Scientist: The target is the bacterial small ribosomal subunit protein uS17: MERGQRKVRIGTVVSNKMQKTIVVAVEDKFRHPLYGKIVKRTKKYKVHDENNICNVGDVVKIMETRPLSKEKRWRLVEVIKKAE

The starting nanobody, numbered sequentially along its chain like the target, is: QVQLVESGGGLVQPGGSLRLSCAASGFTFSDYWVNWYRQVPGQGLEWVTSIFSSGTTYYADSVKGRFTVSRDNPKSTVSLQMNSLKPEDTGVYYCMAIDPYNARPEHWGQGTQVTVSS

Colleague: All structures and outcomes here are predictions from a model, and none has been checked by experiment.

Scientist: The first trial pairs D31F and W33Q in CDR1. What happens?

Colleague: Predicted affinity is about unchanged, so the starting design remains the baseline. F31 gives up salt bridges to the target's K29 and K40. Q33 trades tryptophan's contacts with target I10, G11, V26 and E27 for a hydrogen bond to T12. Neither original side chain seems essential.

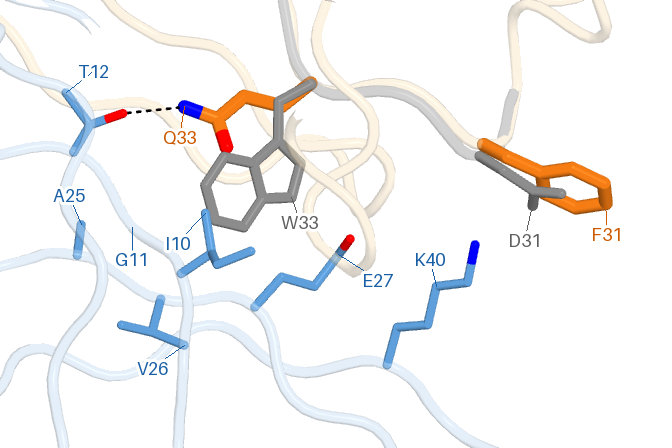
W33Q and D31F near target I10, T12, E27 and K40, with old side chains gray, new ones orange and target residues blue. These views use one predicted model apiece and draw its polar contacts as dashes; a bond that most other predictions lack is treated as absent in the text.

Scientist: What about W33H with S50R in CDR2?

Colleague: That is predicted to impair binding severely, and the pair is dropped. The original S50 only grazes target T12. With no reliable placement for the variant, I can only suggest that a long, charged arginine fits poorly there, or that histidine replaces W33 badly.

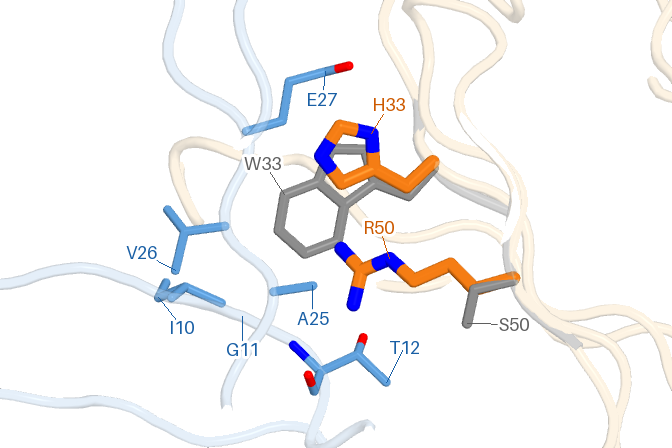
W33H and S50R, overlaid on the earlier pose, near target I10, T12 and E27.

Scientist: And F52W with S54K, both in CDR2?

Colleague: The variant ranks far lower and has no trustworthy pose. In the baseline, which stays, F52 lies against target A25, E27 and T42, while S54 hydrogen-bonds to E27 and T42. Both replacements are bigger and may crowd this patch.

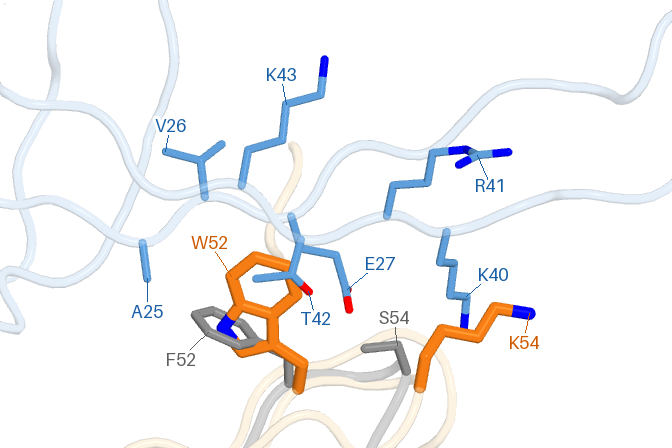
F52W and S54K, overlaid on the earlier pose, near target A25, E27, K40 and T42.

Scientist: Suppose we combine D31L and F52R.

Colleague: Predicted affinity decreases sharply, so neither is kept. The placement is again uncertain. Since losing D31 is tolerated in the first trial, I suspect F52R: arginine could pair with target E27, but may not replace a flat, nonpolar ring over A25.

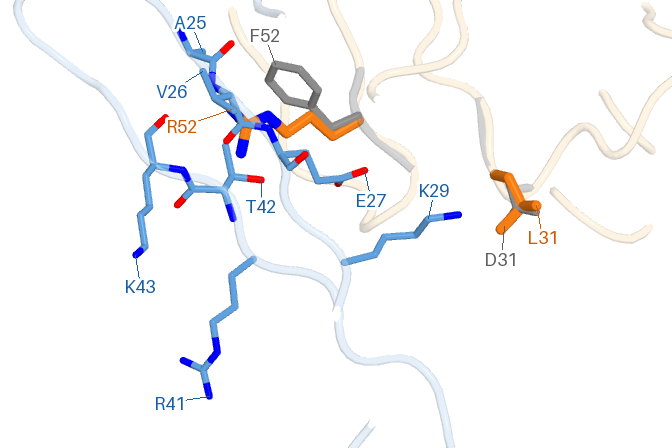
F52R and D31L, overlaid on the earlier pose, near target A25, E27, K29 and T42.

Scientist: How does S54G fare with E106L in CDR3?

Colleague: The pair is predicted to strengthen binding and becomes the baseline. G54 loses serine's side-chain hydrogen bonds but keeps the backbone bond to target E27. L106 rests against target K81, which the glutamate hardly reached, plausibly using the nonpolar stretch of the lysine. The binder's W33 also gains a bond to T12 and loses its packing on E27. Either swap could be responsible.

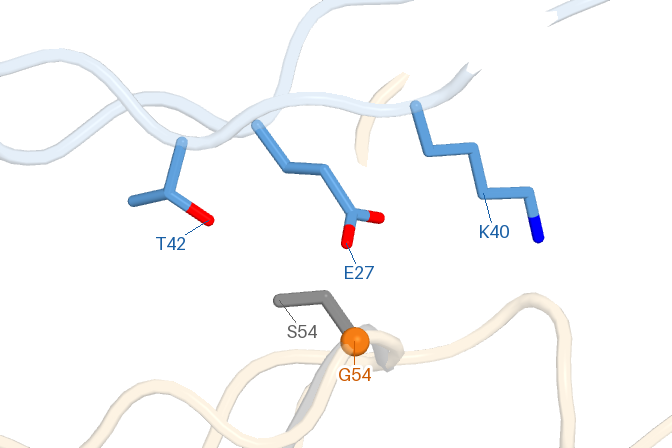
S54G beside target E27, K40 and T42.

Scientist: What do S53T in CDR2 and Y101D in CDR3 do?

Colleague: They are predicted to be tolerated, without a gain, and the baseline stands. T53 keeps serine's hydrogen bonds to target E27 and adds some packing there. D101 turns the tyrosine's packing against target K29 into a salt bridge, while the binder's S30 loses its backbone bond to K40.

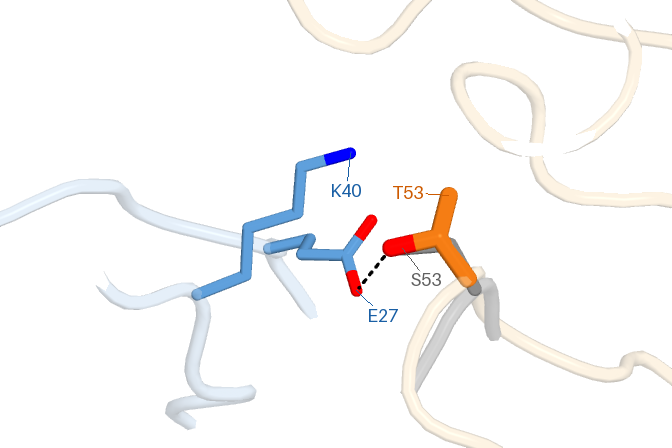
S53T beside target E27 and K40.

Scientist: What about D31R plus S50T?

Colleague: It ranks about level, so nothing is carried forward. R31 loses the salt bridge to target K40 and finds no lasting partner, while T50 skims T12 much as serine does. If even a charge reversal is tolerated, that salt bridge probably contributes little.

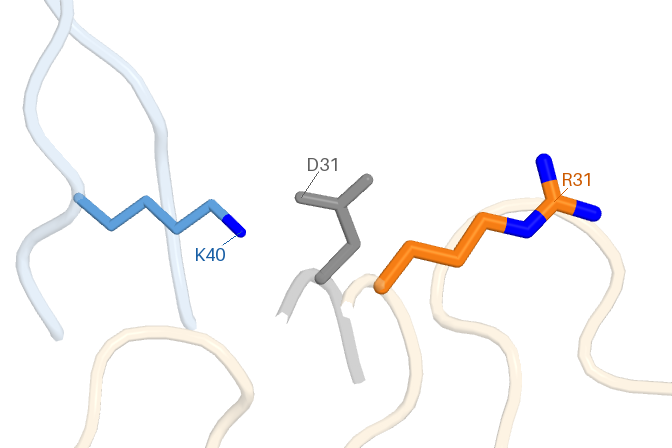
D31R near target K40.

Scientist: And Y58R in CDR2 with A103L in CDR3?

Colleague: Those are predicted to be very damaging and are discarded. The baseline's Y58 spreads over target V14, A25, T42 and K44, and A103 nestles against I10 and I80. Arginine would put a positive charge near K44, and leucine may be too large, but without a dependable pose both are guesses.

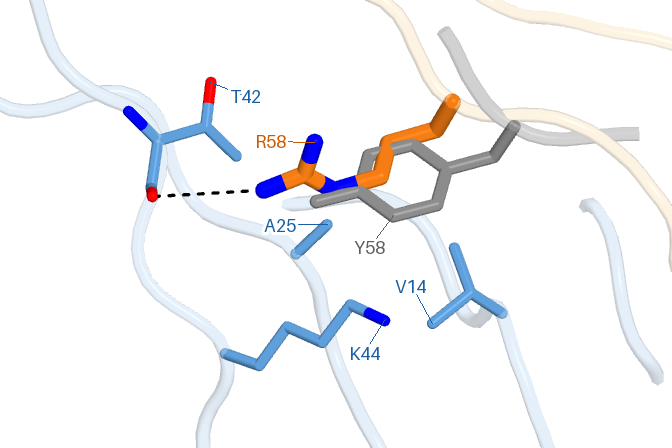
Y58R near target V14, A25, T42 and K44.

Scientist: How about S50V and T56G, both in CDR2?

Colleague: Predicted affinity increases, and both join the baseline. V50 still only brushes target T12, and G56 gives up most of threonine's contact with T42. Elsewhere, the binder's W33 shifts from G11 and T12 toward E27, Y101 gains a hydrogen bond to K29, and S30 loses its bond to K40. The swapped residues' contacts don't explain the gain, though glycine may let the loop settle better.

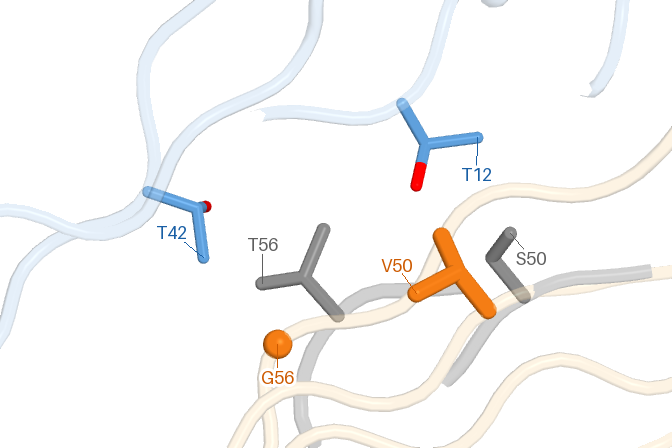
T56G and S50V near target T12 and T42.

Scientist: What happens with W33R and F52S?

Colleague: They are predicted to weaken binding greatly, leaving no credible pose, and the baseline holds. Its W33 contacts target I10 and E27, and its F52 covers A25, V26, E27 and T42. Exchanging both rings for polar side chains probably removes too much nonpolar contact.

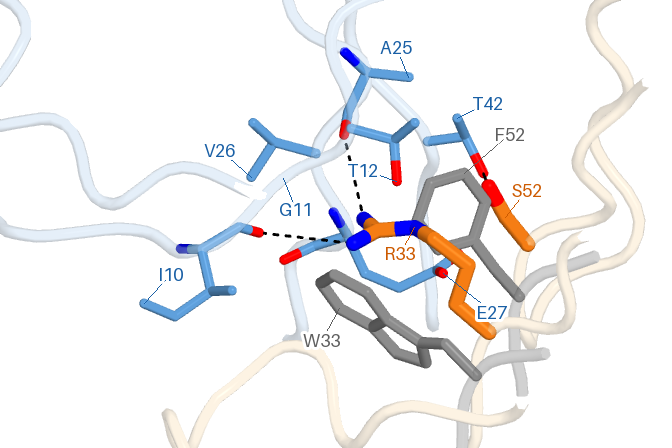
W33R and F52S near target I10, A25, V26, E27 and T42.

Scientist: And F52V with G55T, also in CDR2?

Colleague: This ranks far lower too, and is set aside. V52 reaches only target T42, and T55 loses glycine's faint contact with E27. The binder's W33 moves from I10 toward A25 and T42, and S53 loses its backbone bond to E27. Valine seems too small to stand in for the ring, although G55T may also distort the loop.

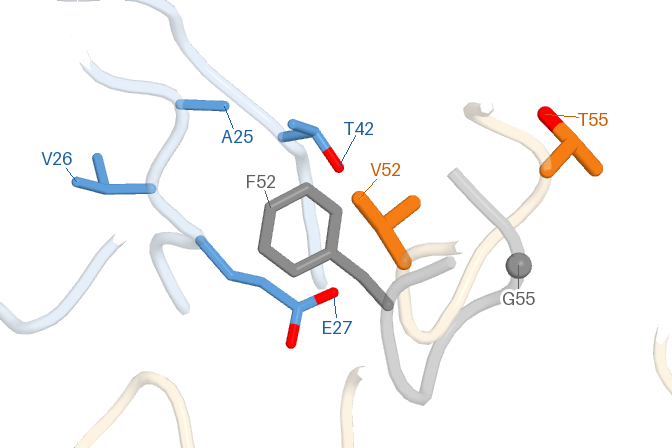
F52V and G55T near target A25, V26, E27 and T42.

Scientist: What does S53T do alongside R104S in CDR3?

Colleague: Predicted affinity decreases, so the baseline is unchanged. T53 preserves the hydrogen bonds to target E27 and K40. S104 loses arginine's salt bridge to E78 and its contact with I80, and the binder's N35 loses its bond to T12. Because S53T is tolerated earlier, R104S is the likelier cause.

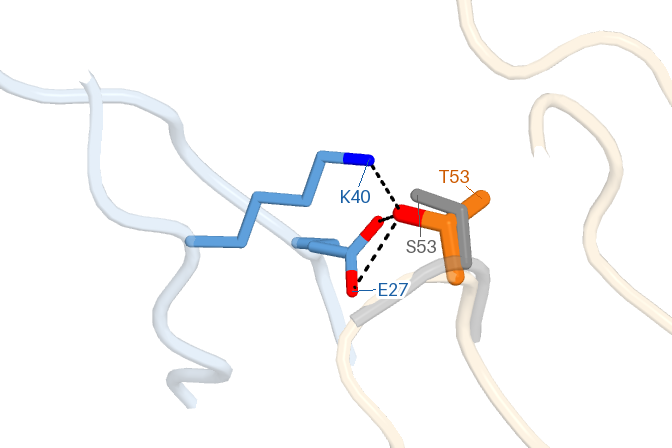
S53T beside target E27 and K40.

Scientist: Now take W33L together with Y101D.

Colleague: That combination is predicted to improve binding and becomes the baseline. L33 only grazes target G11 and T12, giving up tryptophan's hold on I10 and E27, while D101 replaces a hydrogen bond to K29 with a salt bridge. The binder's N35, L45 and P100 gain packing against T12, A83 and I10 respectively, so the smaller leucine may let its neighbours move in. A103's contact with I80 and R104's salt bridge to E78 disappear, which suggests that bridge is dispensable. Y101D brings no gain in its earlier pairing, so its share is unclear.

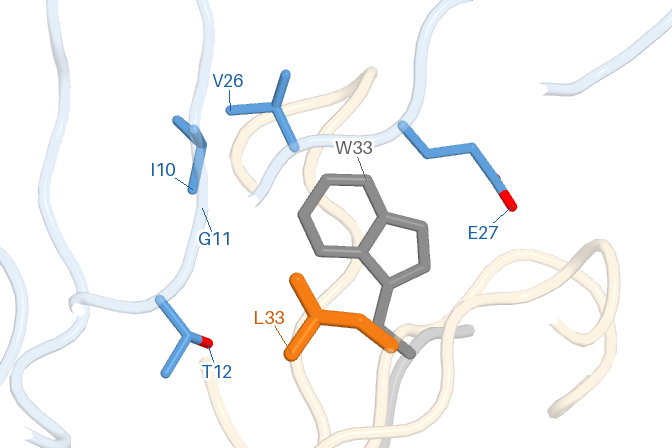
W33L near target I10, G11, T12, V26 and E27.

Scientist: How do G56A and Y58F fare?

Colleague: They are predicted to impair binding and are left out. A56 makes more contact with target T42 than glycine does. F58 keeps the ring's packing but lacks the hydroxyl that bonds to T42, and the binder's N35 loses its packing on T12. The cost could lie in the missing hydroxyl or in a less flexible loop.

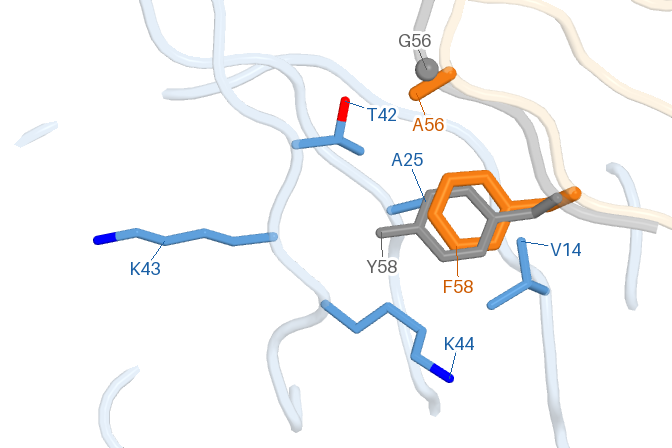
Y58F and G56A near target V14, A25, T42 and K44.

Scientist: What about G56I with the reversion D101Y?

Colleague: Predicted affinity decreases steeply, and the baseline stays. I56 leans on target T42, and Y101 exchanges the K29 salt bridge for a hydrogen bond to E27 and packing along E27, D28 and K29. The binder's D31 regains its bridge to K40, while N35 loses packing on T12. The added contacts don't explain the drop. Tyrosine serves in earlier baselines, so I suspect bulk at 56, though the lost charge may matter too.

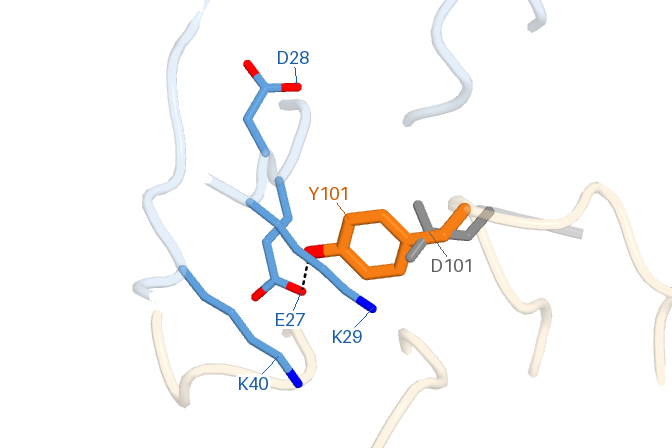
D101Y near target E27, D28, K29 and K40.

Scientist: And F52Y combined with Y58F?

Colleague: Predicted affinity holds roughly steady, so neither is adopted. Y52 keeps phenylalanine's packing and adds hydrogen bonds to the backbone of target T12 and A25. F58 again loses the bond to T42, and N35 its packing on T12. Either the swaps offset each other, or both hydroxyls matter little, which would point to G56A in the earlier pairing.

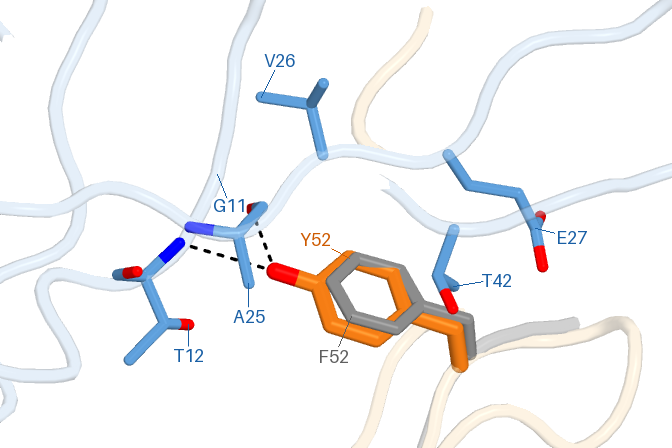
F52Y near target T12, A25, V26, E27 and T42.

Scientist: What comes of F52P with D101V?

Colleague: The pair is predicted to weaken binding greatly and is not kept. P52 retains only the contact with target T42, and V101 abandons the K29 salt bridge, just brushing I10. The binder's S53 also loses its bond to K40. New contacts from D31, V50 and G56 apparently cannot make up for losing both ring and charge.

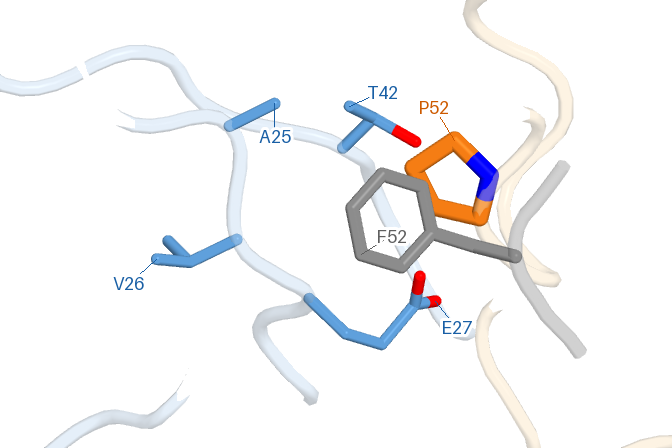
F52P near target A25, V26, E27 and T42.

Scientist: Which design is best overall?

Colleague: The one carrying W33L, S50V, S54G, T56G, Y101D and E106L. It ranks far higher than the start, and its interface is predicted with confidence. Its sequence is: QVQLVESGGGLVQPGGSLRLSCAASGFTFSDYLVNWYRQVPGQGLEWVTVIFSGGGTYYADSVKGRFTVSRDNPKSTVSLQMNSLKPEDTGVYYCMAIDPDNARPLHWGQGTQVTVSS

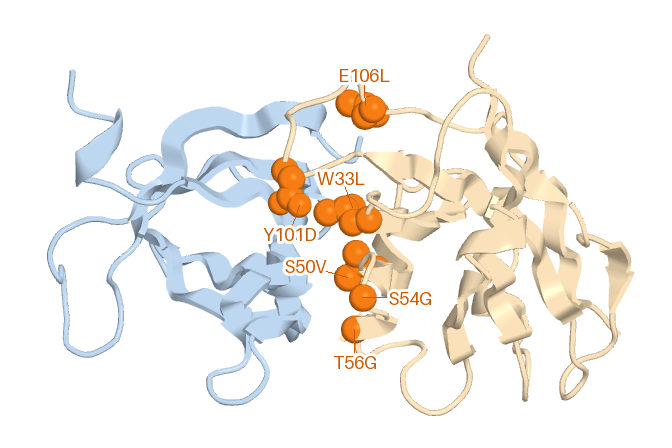
The final complex, with the target pale blue, the binder pale orange and side chains changed from the start as orange spheres.

Scientist: So what does this target want from a binder?

Colleague: The predictions favor phenylalanine or tyrosine at binder position 52, over target A25, V26, E27 and T42, and a similar ring at 58, over V14 and K44. They favor a small hydroxyl side chain at 53 for E27 and K40, and glycine at 54 and 56. The best design also has leucine at 33, valine at 50, aspartate at 101 facing K29 and leucine at 106 against K81. Because the swaps come in pairs, these individual preferences are inferences.

Unchanged binder residues carry the rest of the modelled interface. W47 covers target T12, V14, V56 and G57, Y37 and L45 meet A83, N35 bonds to T12, D61 pairs with K17, and I98 and P100 lie against V59 and I10.

Position 31 appears permissive. The predictions argue against the other residues tried at 52, even tryptophan, and against bulk at 56. Less certainly, they disfavor serine at 104 and long, positively charged side chains at 33, 50, 54 and 58.